Designing a nanobody against a DUF2000 protein

The target is a DUF2000 domain-containing protein from Bacillota, possibly a single domain of it. The site is a mostly helical patch with an adjoining loop.

Target sequence: MKCIMIVDENLPTGIIANTTAALGISLASAVNGLIGKKLLDKDGRTHQGITNIPIPILTLSKEEIKVRYDELLEKQDEDIHVIGFSEIAQKSLNYDDYGVKLLGVSKSEINYLGLCLYGPKKKINKLTGNLKMLR

Starting nanobody: QVQLQESGGGLVQAGGSLRLSCAASGRTDLIRFSGWFRQAPGTEREFVAAISRKSGSTYYADSVKGRFTISIDKAKNTVYLQMNSLKPEDTAVYYCAAAVLNDSDKWELYWGQGTQVTVSS

Computed backbone of the complex, before any changes:
Amino acid sequence: MKCIMIVDENLPTGIIANTTAALGISLASAVNGLIGKKLLDKDGRTHQGITNIPIPILTLSKEEIKVRYDELLEKQDEDIHVIGFSEIAQKSLNYDDYGVKLLGVSKSEINYLGLCLYGPKKKINKLTGNLKMLR
Amino acid sequence: QVQLQESGGGLVQAGGSLRLSCAASGRTDLIRFSGWFRQAPGTEREFVAAISRKSGSTYYADSVKGRFTISIDKAKNTVYLQMNSLKPEDTAVYYCAAAVLNDSDKWELYWGQGTQVTVSS
């Protein structure tokens, strides 16, 4: 199993950071077992569990992210978790505001700041093979 | 499991007003969002307005913003569309919609039969 995120590298750094944080929260809810155990340091302090897998962050243009997301949703491969973070979500005041706005738009009108993919390593590598790392 | 019935359509002169109603019955407790769409002959169905049943948050198409107001009366399970400053281009069949989260945690969208609105110049 492999996880990757794809973001538009031209976004402001704070928006990229927020996008990947939001996607990470959604992934942890959609897939069990991604959070490690609490751990001790040498002073006996307990550190909260964090992700137990690598999460490489790759880049695509805004236009390519939309094409990829729309294709992945249409394909509906059961083995791949696909999570998108849209401009509508980012600009919404709260989740209820996001809900009413989303009802008012078609797939052609929705753009994404980032995606998260989780699934079998071979399938994820095929989908993301030559994408560049976010610097 | 949700039935929707529109009413209040009709013929009105440009600049006039109409109020559409959408009565919901059945499993109305499952409705999360309500909305209005419209369709003129030879066109695709177009979003008009939506409202959250929970918070009352609203969203409008740009073409109707400032002229139309969506509201809900929870006690009557009725959603309204107040249409002011009507224009001939508002002529369409108006459909009520309800977005329901069903018992399997899946979204379903229910539609009414539609009510005709005709705006004469």

Every structure and binding outcome here is computed, not measured. Numbering is sequential along each chain, without an antibody scheme.

The site comprises target Asp96, Asp97, Gly99, Val100, Lys101, Leu103 and Gly104, plus Asn94 in the loop. The nanobody initially meets it with Phe33 in its CDR1 loop, Phe47 in the framework, and Ser52, Ser55 and Tyr59 in CDR2. Each step makes substitutions in the best nanobody so far, called the baseline.

1. Problem: What happens to binding with phenylalanine in place of Ala50 and aspartate in place of Tyr59, both in CDR2? Solution: Predicted binding drops sharply, so the baseline stays. Ala50 grazes target Val100 and Leu103, while Tyr59 lies against target Val100, Lys101 and Gly104. The variant cannot be placed reliably. Crowding at 50 or losing the ring at 59 could be responsible.

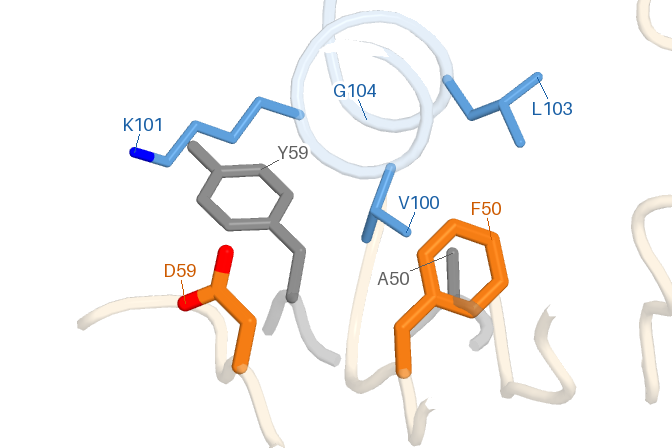
Aspartate at 59 and phenylalanine at 50 near target Val100, Lys101 and Leu103, with old side chains gray, new ones orange and target residues blue. Each close-up shows one of several predicted models, with close polar atoms joined by dashes; the text goes by what most predictions agree on, which may be fewer bonds.

2. Problem: Does the nanobody stick better with tryptophan in place of Phe33 and glycine in place of Ser52? Solution: No, modelled binding is far worse, and both are discarded. Phe33 covers target Gly99, Val100 and Leu103, and Ser52 hydrogen-bonds to target Asp96. No dependable complex emerges afterward. Tryptophan may be too bulky, and glycine may loosen CDR2.

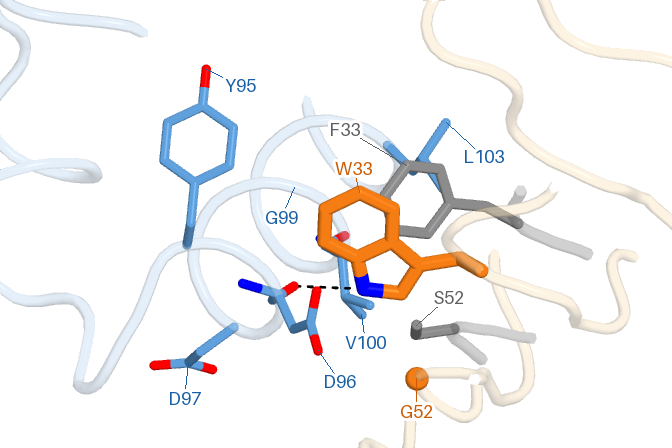
Tryptophan at 33 and glycine at 52, with target Asp96, Gly99, Val100 and Leu103.

3. Problem: Is alanine in place of Ser57, with leucine in place of Thr58, an upgrade? Solution: It is a predicted sideways move, and the baseline stands. In CDR2, Ser57 only skims target Asp96, Asp97 and Val100, whereas alanine settles against Asp96. Binder Ser55 gains a backbone hydrogen bond to that aspartate, and position 58 still just brushes target Val100. These additions apparently count for little.

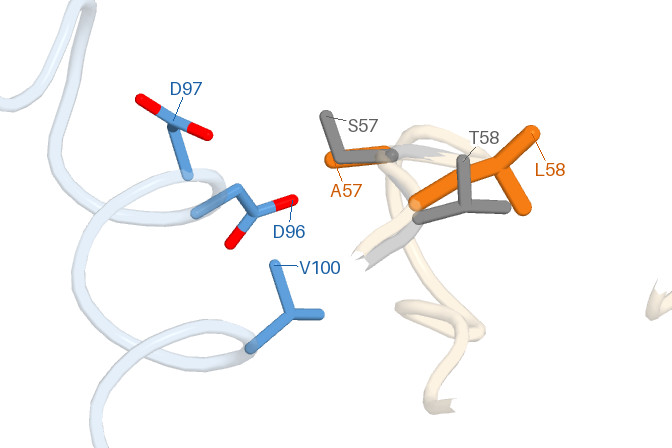
Alanine at 57 and leucine at 58, with target Asp96, Asp97 and Val100.

4. Problem: What is the impact of leucine in place of Ile51 and asparagine in place of Ser52? Solution: Strongly negative in the prediction, so neither is kept. Ile51 in CDR2 hardly reaches target Val100, while Ser52 bonds to target Asp96. The variant's position is uncertain. Asparagine may need too much room, or leucine's different branching may disturb the loop.

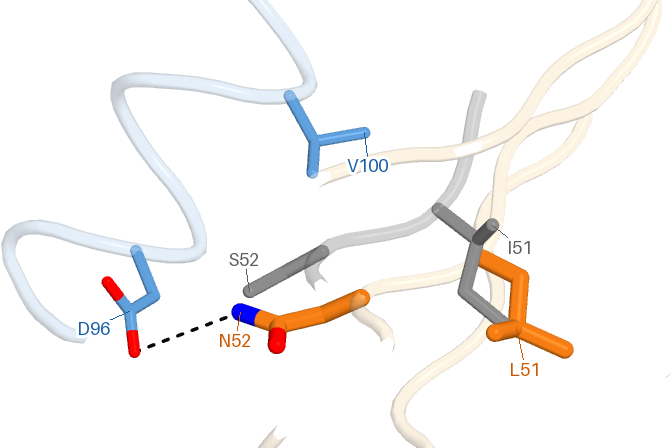
Asparagine at 52 and leucine at 51, with target Asp96 and Val100.

5. Problem: Where does binding go with serine in place of Phe33 and threonine in place of Ser52? Solution: It is predicted to fall steeply, leaving the baseline unchanged. No convincing arrangement is found. Serine probably cannot replace a ring spread over target Gly99, Val100 and Leu103, and threonine's extra methyl might crowd target Asp96.

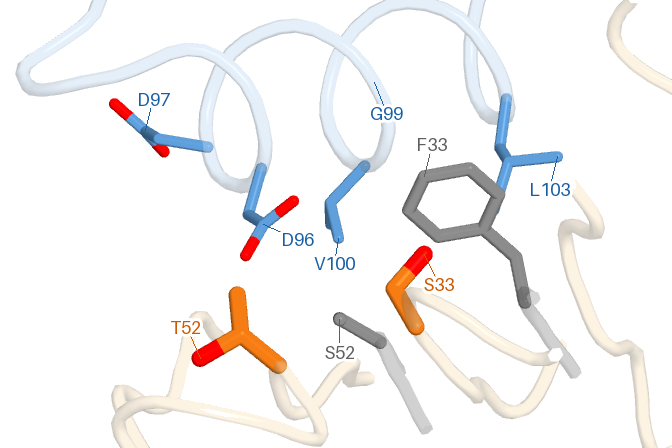
Serine at 33 and threonine at 52, with target Asp96, Val100 and Leu103.

6. Problem: Do leucine in place of Phe33, methionine in place of Ile51 and tryptophan in place of Tyr59 improve the grip? Solution: No, expected binding is much worse, and all are dropped. Both rings contacting target Val100 change, along with the marginal contact at 51, and the new interface is unresolved. Hydrophobic character alone may be insufficient without a matching shape.

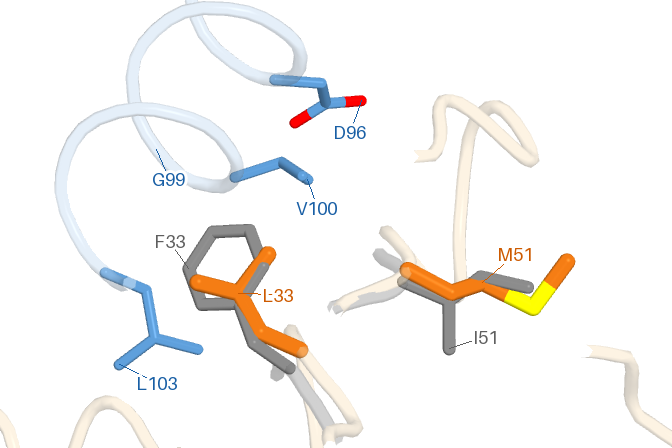
Leucine at 33 and methionine at 51, with target Gly99, Val100 and Leu103.

7. Problem: Does asparagine in place of Ser55, with glutamate in place of Tyr59, beat the baseline? Solution: No, it is a predicted downgrade and is set aside. Asparagine preserves serine's hydrogen bond and packing with target Asp96. Glutamate retains target Val100 but loses Gly104 and even the oppositely charged Lys101. Binder Phe47 also leaves target Leu103, and binder Ser52 loses its hydrogen bond, suggesting a wider disturbance.

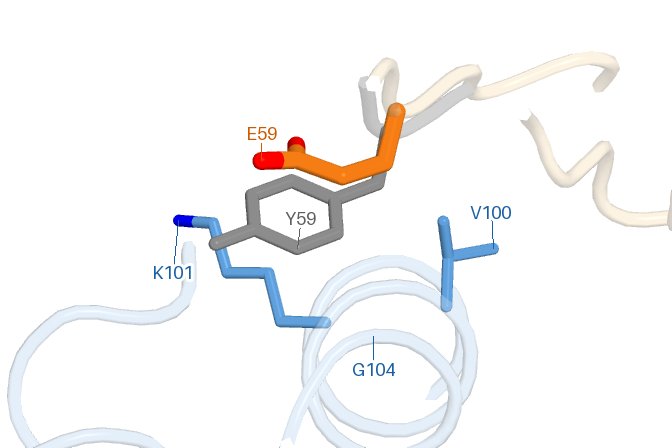
Glutamate in place of Tyr59, with target Val100, Lys101 and Gly104.

8. Problem: How do alanine in place of Ile51 and aspartate in place of both Ser55 and Tyr59 affect binding? Solution: Negatively, as modelled, so the baseline holds. Position 51 still grazes target Val100. Asp55 hydrogen-bonds to target Asn94 and has packing and a backbone hydrogen bond with target Asp96, but brings two negative charges together. Asp59 keeps target Val100 and Lys101 while losing Gly104. Repulsion and the missing ring may outweigh the new bonding.

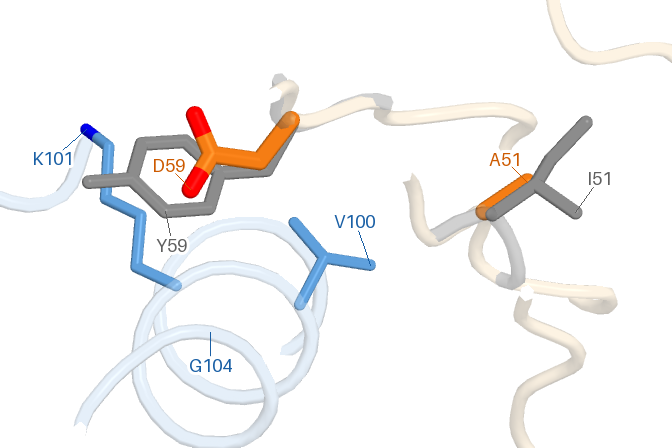
Aspartate at 59 and alanine at 51, with target Val100, Lys101 and Gly104.

9. Problem: What happens with alanine in place of Ser52 and isoleucine in place of Ser57? Solution: Predicted binding goes up, and this becomes the baseline. Ala52 trades a hydrogen bond to target Asp96 for packing against it. Ile57 rests on target Asp96 and Asp97, which serine only skimmed. Binder Ser55 stops packing against Asp96, and binder Tyr59 leaves target Gly104. A closer fit at 52 and 57 plausibly more than repays those losses.

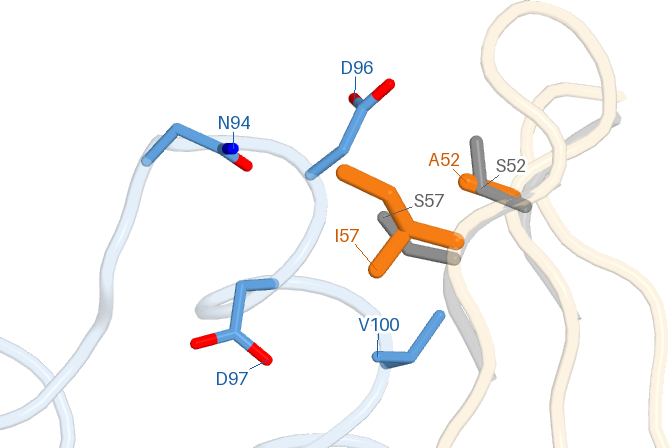
Isoleucine at 57 and alanine at 52, with target Asn94, Asp96, Asp97 and Val100.

10. Problem: Does the nanobody hold tighter with histidine in place of Ser55 and alanine in place of Tyr59? Solution: No, computed binding weakens, and the pair is rejected. Histidine maintains the hydrogen bond to target Asp96, but alanine reaches only target Val100, giving up Lys101. That lost coverage is a likely cause, though the substitutions are not tested separately.

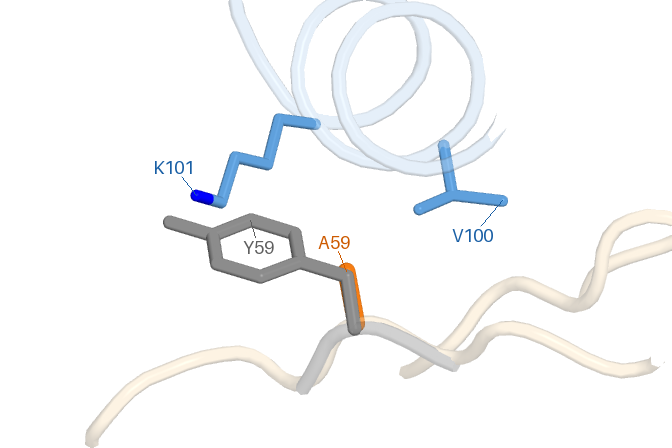
Alanine in place of Tyr59, with target Val100 and Lys101.

11. Problem: Are threonine in place of Ser55, phenylalanine in place of Tyr59 and aspartate in place of Leu109 an upgrade? Solution: They are a large predicted downgrade, and the baseline remains. Beforehand, Ser55 bonds to target Asp96, Tyr59 covers target Val100 and Lys101, and Leu109 in CDR3 brushes target Leu103. The new contacts cannot be trusted. Added branching, a missing tyrosine hydroxyl or a charge beside leucine could each contribute.

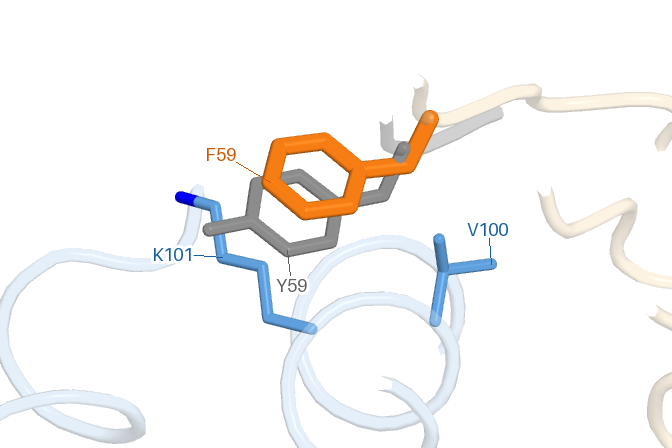
Phenylalanine in place of Tyr59, with target Val100 and Lys101.

12. Problem: What is the effect of lysine in place of Phe33, proline in place of Ala50 and isoleucine in place of Thr58? Solution: Very negative for predicted binding, so none carries forward. In the baseline, Phe33 and Ala50 both press against target Val100, which Thr58 scarcely meets. The variant has no reliable placement. Lysine brings charge to a nonpolar patch, and proline may distort the backbone.

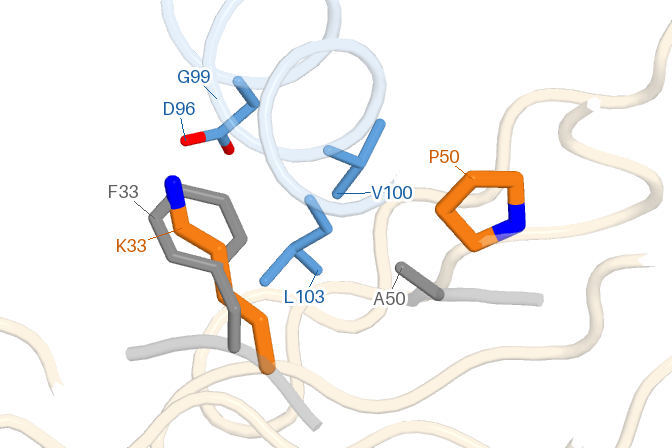
Lysine at 33 and proline at 50, with target Gly99, Val100 and Leu103.

13. Problem: How does binding respond to alanine in place of Ser34, serine in place of Lys54 and lysine in place of Glu108? Solution: It is predicted to rise, and all three join the baseline. Positions 34 in CDR1 and 108 in CDR3 have no lasting target contact before or after. Position 54 in CDR2 goes from no steady contact to grazing target Asp96. So small a change does not explain the gain.

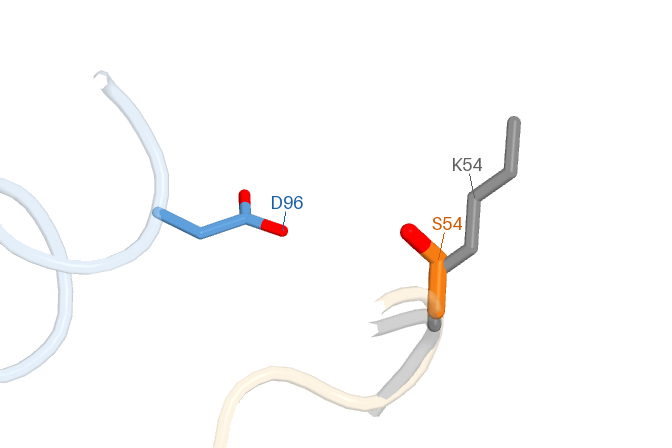
Serine in place of Lys54, with target Asp96.

14. Problem: Do phenylalanine in place of Ser55 and valine in place of Thr58 help the nanobody stick? Solution: No, modelled binding worsens, and both are left behind. Phenylalanine loses serine's hydrogen bond and only brushes target Asp96, while position 58 remains marginal against target Val100. Binder Ser54 picks up a bond to Asp96, apparently without compensating. A nonpolar ring probably suits this charged spot poorly.

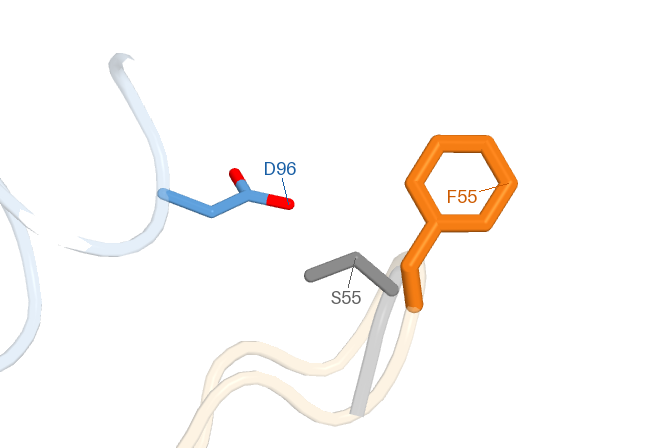
Phenylalanine in place of Ser55, with target Asp96.

15. Problem: Is asparagine in place of Asp105, with leucine in place of Trp107, an upgrade? Solution: Yes, the prediction improves, making this the baseline. The substitutions remove a charge and a large ring from CDR3, but neither position steadily touches the target in either design. The contacts offer no explanation, although an indirect effect on loop shape is possible.

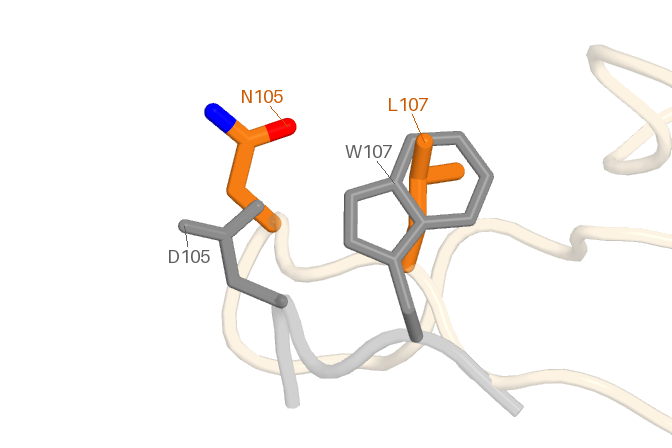
Asparagine at 105 and leucine at 107, with no target residue close enough to draw.

16. Problem: What impact do aspartate in place of Gly56 and proline in place of the binder's Asp103 have? Solution: A negligible one on expected binding, so neither is adopted. Position 56 in CDR2 and position 103 in CDR3 lack persistent target contacts before and after, which may be why such different side chains are tolerated.

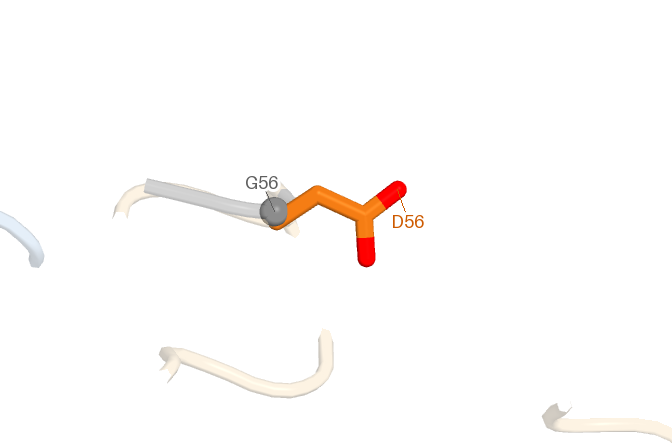
Aspartate in place of Gly56, with no target residue near enough to show.

17. Problem: What becomes of binding with asparagine in place of Phe33 and phenylalanine in place of Ala50? Solution: It is predicted to plunge, and the baseline is retained. Phe33 now spans target Asp96, Gly99, Val100 and Leu103, with Ala50 against the latter two. The variant yields no trustworthy complex, suggesting that a ring at 50 cannot stand in for one at 33.

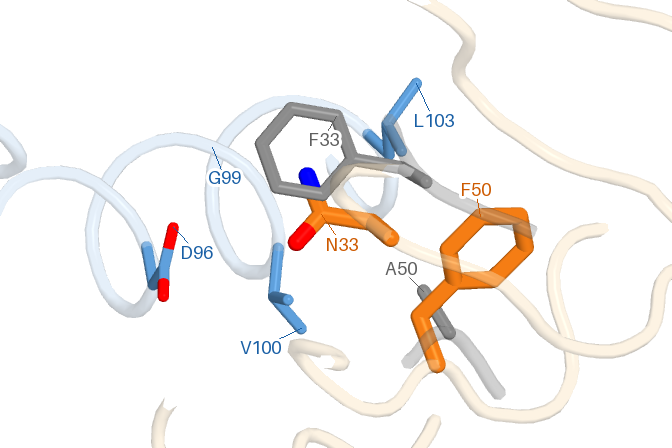
Asparagine at 33 and phenylalanine at 50, with target Asp96, Gly99, Val100 and Leu103.

18. Problem: Do proline in place of Phe33, valine in place of Ile57 and tyrosine in place of Leu109 strengthen binding? Solution: No, it is predicted to be far weaker, and the baseline stays. Proline removes the broad aromatic contact, valine shortens the side chain against target Asp96 and Asp97, and tyrosine enlarges one that grazes target Leu103. Any could matter, and the variant's placement is too uncertain to tell.

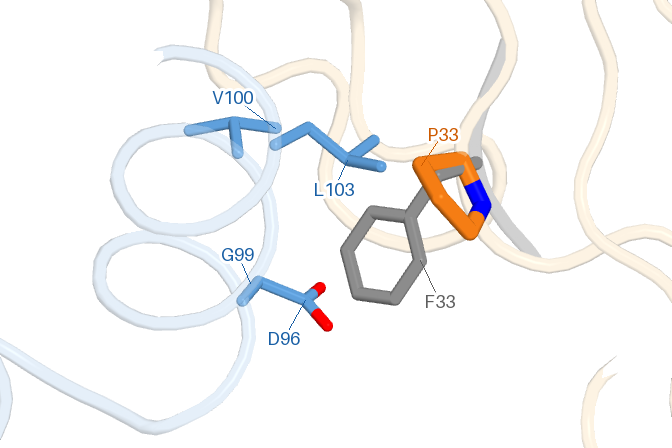
Proline in place of Phe33, laid onto the earlier design's pose, with target Asp96, Gly99, Val100 and Leu103.

The best design overall comes from step 15, carrying Ala34, Ala52, Ser54, Ile57, Asn105, Leu107 and Lys108. Its predicted binding is far better than the starting nanobody's, with moderate confidence in the modelled interface.

Final nanobody: QVQLQESGGGLVQAGGSLRLSCAASGRTDLIRFAGWFRQAPGTEREFVAAIARSSGITYYADSVKGRFTISIDKAKNTVYLQMNSLKPEDTAVYYCAAAVLNDSNKLKLYWGQGTQVTVSS

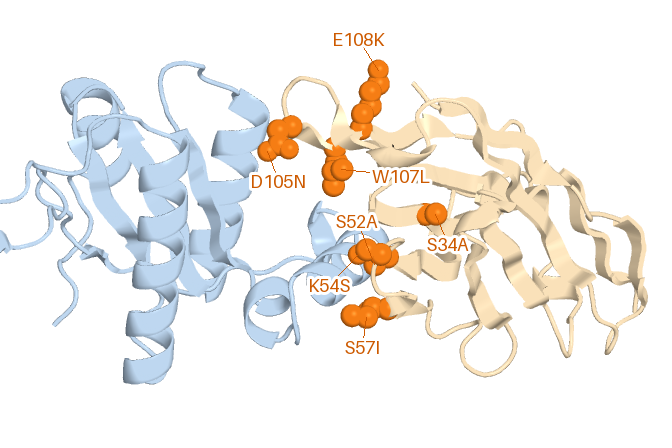
The final complex, with the target pale blue, the binder pale orange and side chains that differ from the start as orange spheres.

What does this target want? The predictions favor aromatic coverage of its helical patch: binder Phe33 over target Asp96, Gly99, Val100 and Leu103, binder Tyr59 over target Val100 and Lys101, and binder Phe47, never varied, over target Leu103 and Gly104. A small alanine at binder position 50 completes that surface. Every variant replacing Phe33, Ala50 or Tyr59 fares worse, although each also carries other substitutions.

Around target Asp96, the predictions favor a mix of close packing and small hydrogen-bond donors. Binder Ala52 and Ile57 supply the packing, with Ile57 also reaching target Asp97, while binder Ser54 and Ser55 supply the bonds. The substitutions away from the interface from steps 13 and 15 are worth keeping in their groups, though their contribution is unexplained.

The combinations to avoid, as predicted, are those that swap out the rings at binder positions 33 or 59, even for other aromatics, put bulk or proline at 50, or put larger or negatively charged side chains at 55, beside target Asp96.